Biochemist: The target is the UPF0301 protein C5O18_09595 from Gammaproteobacteria, possibly just one domain of it.

Its sequence is MTLPDANLANQLLVAMPELDDGLFSRAVIYVFRHDKEGAAGLIVNHPSDVRFDHLLQEMRLPPLKPLARPEQPVLVGGPVHPELGFVLHRGHGPWTSTLLSGEDLAITHSRDVLDAISQGHGPEDYLVSLGYAGWAPGQLEQELADNAWLTAPASERVLFELPYETRWEEAIKQLGLDWRLMSHEVGHA

The starting design, a 67-residue minibinder, is MFIDSYEDLTPEEFAKYVLVMPPEDVKKYLIDNGVSLEEIENLPGLSEEDRELLKKYWREAMAERRQ

In silico complex, binder last:
Amino acid sequence: MTLPDANLANQLLVAMPELDDGLFSRAVIYVFRHDKEGAAGLIVNHPSDVRFDHLLQEMRLPPLKPLARPEQPVLVGGPVHPELGFVLHRGHGPWTSTLLSGEDLAITHSRDVLDAISQGHGPEDYLVSLGYAGWAPGQLEQELADNAWLTAPASERVLFELPYETRWEEAIKQLGLDWRLMSHEVGHA
Amino acid sequence: MFIDSYEDLTPEEFAKYVLVMPPEDVKKYLIDNGVSLEEIENLPGLSEEDRELLKKYWREAMAERRQ
């Protein structure tokens, strides 16, 4: 079987129910890079115990007014470089260190986006995470061939709106699938 | 955790971003900071895949600078 040629940047990976790989079990991952050199993404449904407003306070950026989601957690984006911070957001913005993804999303690593958020001038839709998920060259393609992941369009509901614990099932439902049927290898209940 | 800009990073810190930033920004950093292939080869905490990608960008940056 030849490896797929599809570029999955700006799409979701949705862990198949049978994937039992710790942090990636039932994960929904936004892929922001996929080429012959490898892939990278952010898990979007794994909250940490760290609240974002507390992170801002530690960085000496206390919010000038309540955040739109005052109990918003910082997410665990993946196991690679867990000290690195990311803001995945709508709009490209004027931020200093930004990777554009698709036509309307971006990932910013610079403090200026956090400063803007604390002042009430940041992107309206965003998530904040630490660390990322990475794949070696050929690795994501092999995992897709092994049926470890479904692919889905990156939806704003799944990325920014839904409760974290519902994102996995909703991403599957948006494909017209029922996850309970996906976990059965032969046709019986 | 969050940075002020890529320009303020040491090569060791910068290398952690190789997969997560635009290729043109990687190339610019390598040129502006005079990073050598030997330095890239010896960077700690970098996967072999990311090291090879950083070397690839280094070669592209040097080739483009000659134009």

What is the site like?

Structural biologist: It spans strands, loops and helices, mixing hydrophobic target residues such as F32, F86 and L114 with polar ones such as R33, E37, E83 and H109. All structures and outcomes here are predictions, and experiments might disagree. Each candidate carries swaps in the binder and is compared with the reference, the best design so far.

Biochemist: What do K16R, L19F, P22V and Y57N do?

Structural biologist: The candidate scores level with the reference, which stays. In helix 1, R16 preserves the salt bridge to target E83. Loop residue F19 reaches beyond target R33 to E37 and Y132, while V22 only grazes target L99 and N57 loses the hydrogen bond to R33. Gains and losses may cancel.

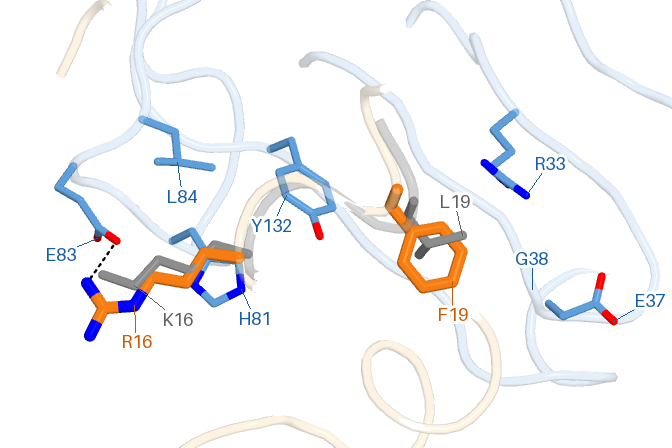
Binder swaps L19F and K16R near target R33, E37 and E83, with old side chains gray, new ones orange and target residues blue. These views use one predicted model apiece and draw its polar contacts as dashes; the text goes by what most predictions agree on, which may be fewer bonds.

Biochemist: And the loop swaps F2M and V20I?

Structural biologist: The modelled interface deteriorates sharply, leaving no reliable placement for the binder. In the reference, F2 nestles among target M59, F86, V87, L114 and V128, and V20 lies against target F32, F86 and Y132. Either hydrophobic fit could be sensitive to shape.

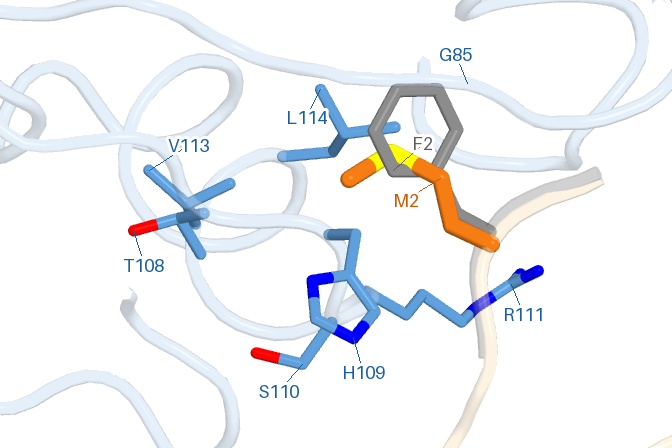
Binder swap F2M near target H109, R111 and L114.

Biochemist: How about M1S with P22Q?

Structural biologist: The result is essentially unchanged. S1 keeps the backbone hydrogen bond to target G85 and adds one to E83, while Q22 rests on target L99 as proline did. Backbone bonding plausibly leaves the side chain free to vary.

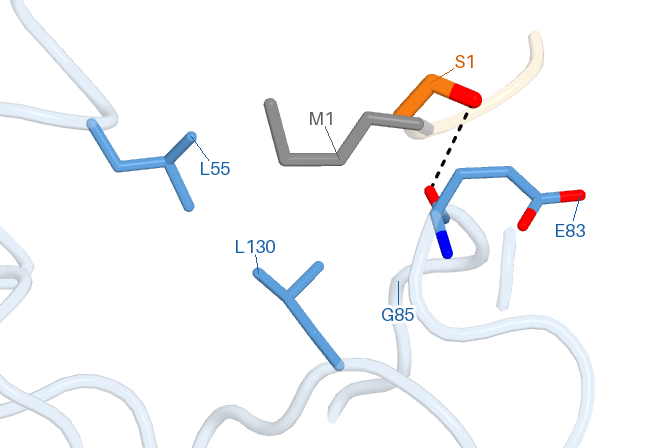
Binder swap M1S near target E83 and G85.

Biochemist: What of Y6E, in a loop, with E49Y, in helix 4?

Structural biologist: It is another tie. E6 trades tyrosine's packing for hydrogen bonding to both target S97 and H109. Y49 leaves target A136 and P137 for the region around D35 and G38, where it forms hydrogen bonds. Some contacts of binder V20 and P22 vanish, perhaps offsetting that.

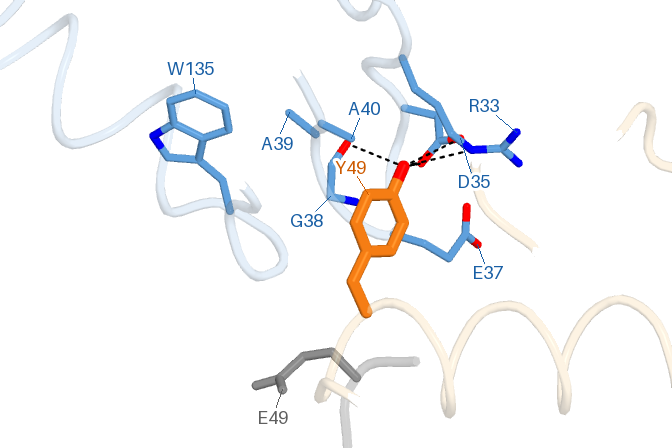
Binder swap E49Y near target R33, D35 and G38.

Biochemist: And L46I with E49N?

Structural biologist: This scores above the reference and replaces it. Loop position 46 has no lasting target contact either way, and N49 keeps target P137 but loses A136. Removing a negative charge near acidic target residues might help, though the contacts don't explain the gain.

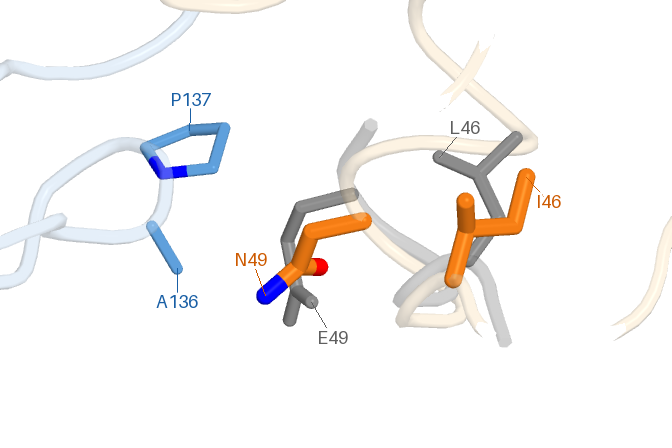
Binder swaps E49N and L46I with target A136 and P137.

Biochemist: What happens with K16S, P22Y, N49Y and D50F?

Structural biologist: The candidate falls far below the reference. Y22 and Y49 gain hydrogen bonds to the target backbone, and F50 packs against target V80 and H81. But S16 cannot form the salt bridge to target E83, a possible cause among several changes.

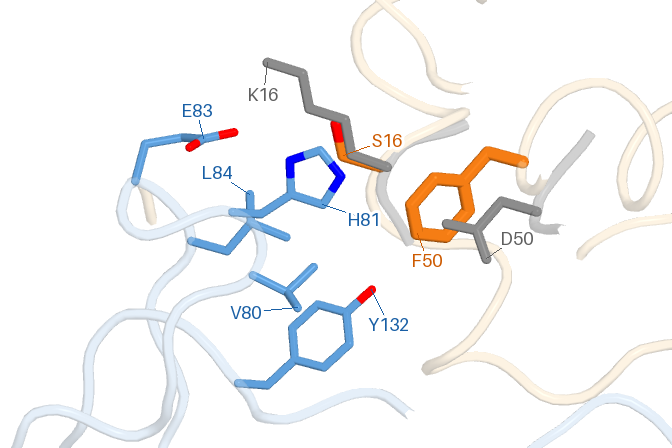
Binder swaps K16S and D50F near target V80, H81 and E83.

Biochemist: What about R65A and R66A, late in helix 4?

Structural biologist: The modelled interface holds steady, so the reference stays. Neither position engages the target before or after, suggesting these charges are dispensable there.

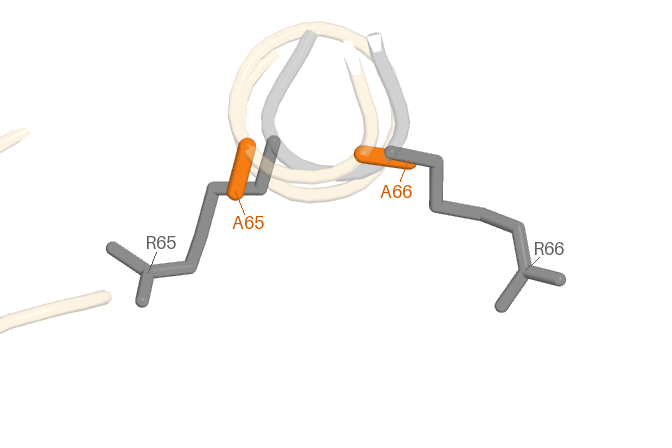
Binder swaps R65A and R66A, with no target residue close enough to draw.

Biochemist: And M1Y with F2H, at the N-terminus?

Structural biologist: That scores far below the reference. Y1 settles against target L55, M59 and L130, but H2 abandons phenylalanine's pocket and merely brushes target E83. Binder I3 also loses its backbone bond to target H109. Histidine is probably too polar for that pocket.

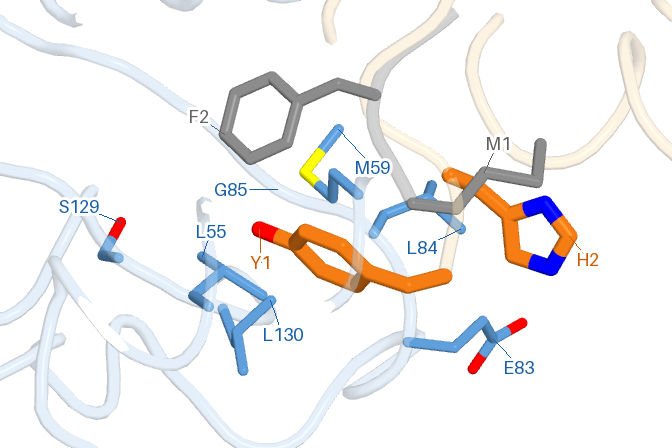
Binder swaps F2H and M1Y near target L55, M59 and E83.

Biochemist: How do K16L and V20E fare?

Structural biologist: The modelled interface deteriorates severely, and no dependable pose emerges. Leucine cannot pair with target E83, and glutamate would bring charge against target F32 and F86. Either could be responsible.

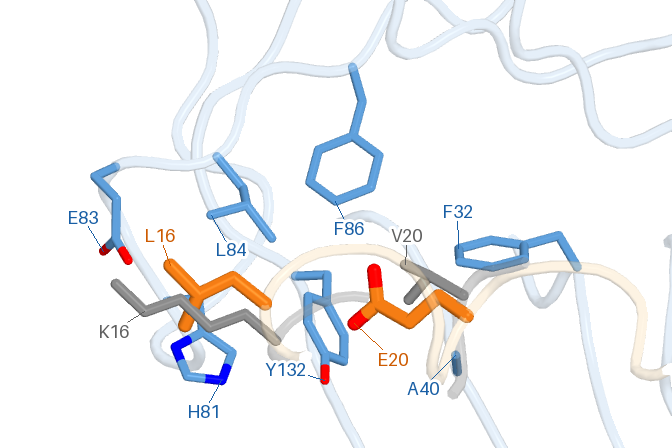
Binder swaps V20E and K16L, laid onto the earlier design's pose, near target F32, E83 and F86.

Biochemist: What about F2M paired with L53Y?

Structural biologist: This lands far below the reference. M2 still touches target L114 but misses M59, F86, V87 and V128, suggesting that methionine fills the pocket less well than an aromatic ring. In helix 4, Y53 adds hydrogen bonds to target D35 and G38; its own effect is unresolved.

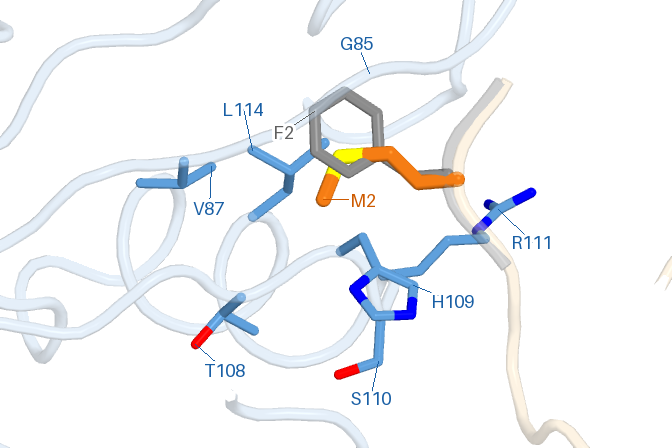
Binder swap F2M near target V87, R111 and L114.

Biochemist: And the loop swaps I3T and G45L?

Structural biologist: The modelled interface deteriorates, though less drastically. T3 keeps the backbone bonds to target H109 and R111 but loses isoleucine's packing on H109, which may matter. L45, like glycine, only skims target H81, though it could strain its loop.

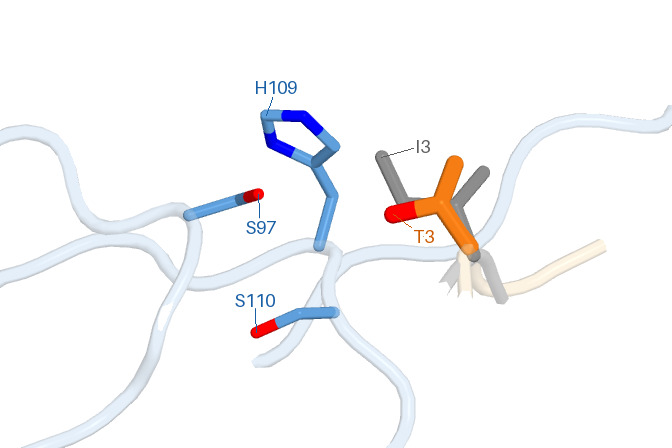
Binder swap I3T near target S97, H109 and S110.

Biochemist: What do K16I and L53D do?

Structural biologist: They score well below the reference, a large drop. I16 still packs against target H81 and L84 but has no salt bridge to E83. D53 replaces leucine's packing on target E37 with a nearby like charge. Both changes look electrostatically unfavorable.

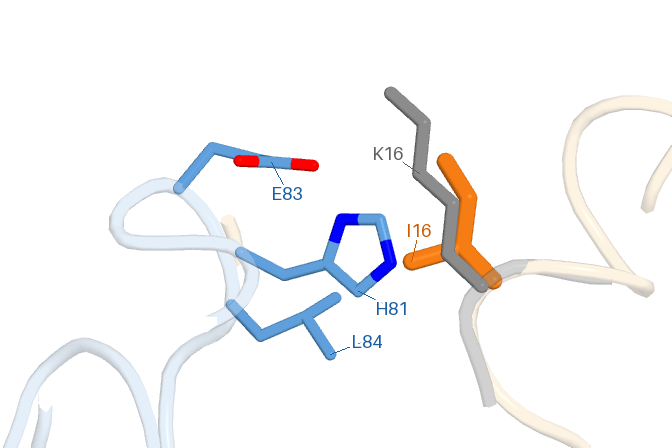
Binder swap K16I near target H81, E83 and L84.

Biochemist: And I3H with S5N?

Structural biologist: The candidate is on a par with the reference. H3 packs against target H109 and hydrogen-bonds to it, perhaps compensating as binder Y6 loses its hold there. Position 5 remains marginal beside target T96.

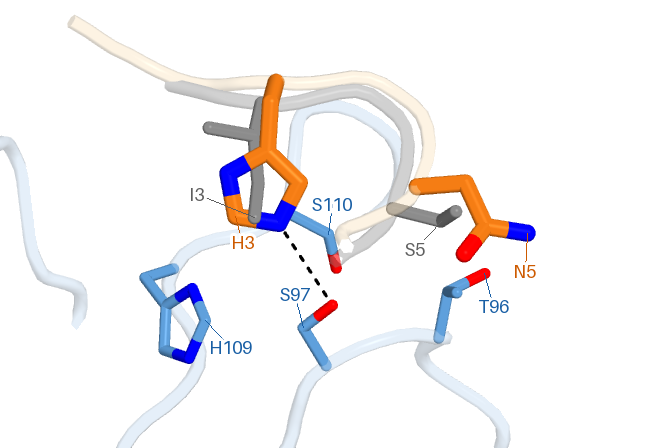
Binder swaps I3H and S5N near target T96, S97 and H109.

Biochemist: How about Y17I, in helix 1, with V20I?

Structural biologist: The modelled interface deteriorates greatly. I17 keeps target L84 but loses H109. I20 stays on target F32 and F86 but loses Y132 and the backbone bond to H109. Losing the ring or enlarging the valine could each spoil the fit.

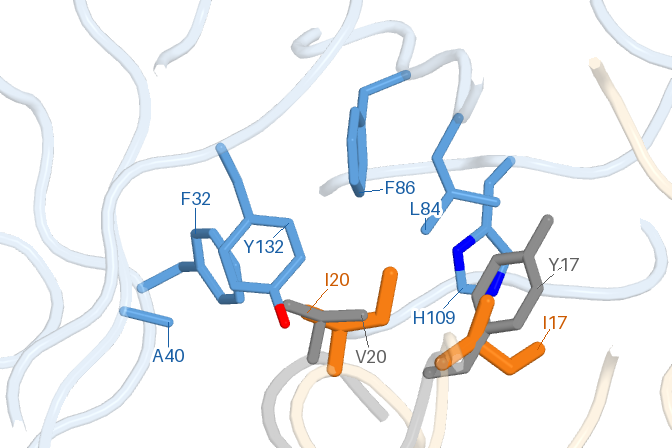
Binder swaps V20I and Y17I near target F32, L84, F86 and H109.

Biochemist: What of N49W and K56Y, both in helix 4?

Structural biologist: The pair scores far below the reference. W49 spreads across target G134 to P137, while Y56 exchanges a salt bridge with target E37 for a hydrogen bond to K36. Broader contact is evidently not enough, and the lost charge pair may contribute.

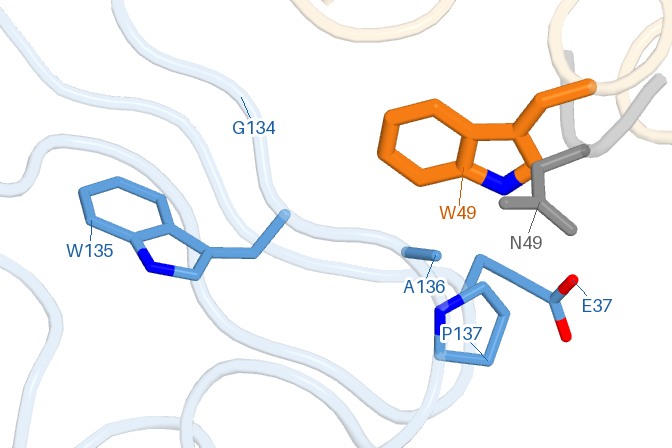
Binder swap N49W near target W135, A136 and P137.

Biochemist: And K16N, Y17M, M21E and P22M?

Structural biologist: The modelled interface deteriorates heavily. N16 hydrogen-bonds to target H81 but gives up E83. M17 and M22 keep their predecessors' partners, and E21 bonds to target H109 as binder Y6 lets go of it. The missing salt bridge is again a suspect.

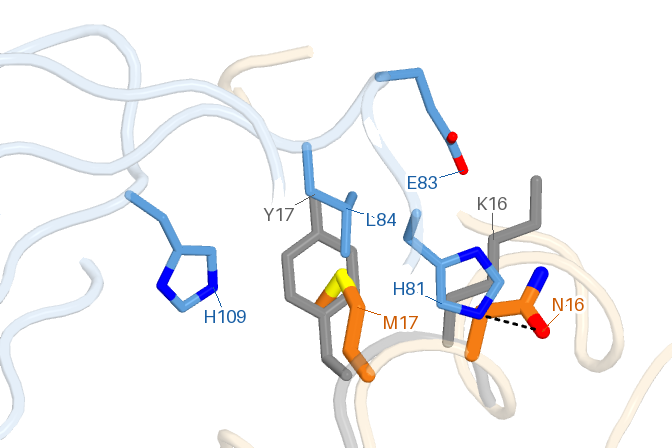
Binder swaps K16N and Y17M near target H81, E83 and L84.

Biochemist: What happens with A15G, L19R, L43I and M62Q?

Structural biologist: The modelled interface improves, making this the reference. R19 keeps the backbone bond to target R33 and gains a hydrogen bond to the backbone of E37, but gives up leucine's packing and brings like charge near R33. The other swapped positions make no stable target contact, so the source of the gain is unclear.

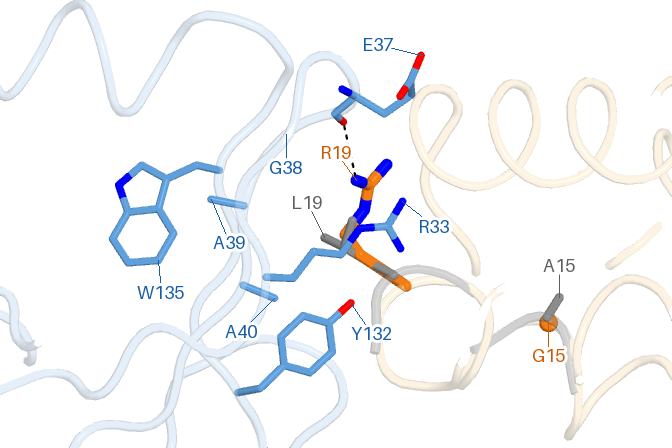
Binder swaps L19R and A15G near target R33, E37 and A40.

Biochemist: And F14L, in helix 1, with R19L?

Structural biologist: This scores above the reference and takes its place. Restored L19 packs against target R33 and A40, removing the like-charge pairing, while position 14 stays off the target. With leucine back, the net gain over these two candidates comes from swaps outside the contact surface, perhaps through the binder's own fold.

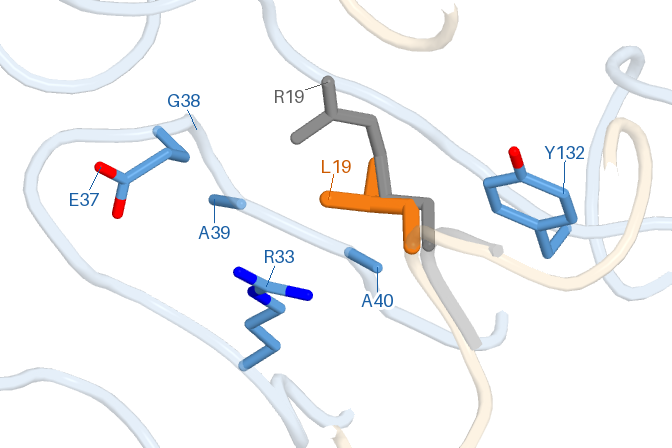
Binder swap R19L near target R33, E37 and A40.

Biochemist: Which design is best overall?

Structural biologist: That one, carrying F14L, A15G, L43I, L46I, E49N and M62Q. It scores far above the start, with a confidently predicted interface.

Its sequence is MFIDSYEDLTPEELGKYVLVMPPEDVKKYLIDNGVSLEEIENIPGISENDRELLKKYWREAQAERRQ

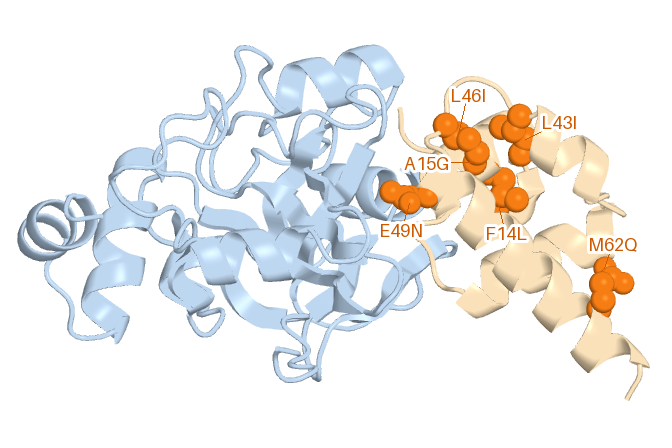
The final complex, with target pale blue, binder pale orange and side chains that differ from the start as orange spheres.

Biochemist: So what does this target want from a binder?

Structural biologist: The predictions favor phenylalanine at binder position 2, filling the hydrophobic pocket, flanked by backbone bonds to target G85, H109 and R111. They favor a side chain at 3 that packs on target H109, lysine or arginine at 16 for target E83, tyrosine at 17, and compact valine at 20 against target F32 and F86. The best design also has leucine at 19, asparagine at 49, and leucine at 53 and lysine at 56 beside target E37. Positions 1, 6 and 22 seem more tolerant.

The predictions argue against replacing F2 or V20, neutralizing position 16, placing an acid beside target E37, or adding aromatic bulk merely for more contact. Since the swaps come in groups, each single-residue preference remains an inference.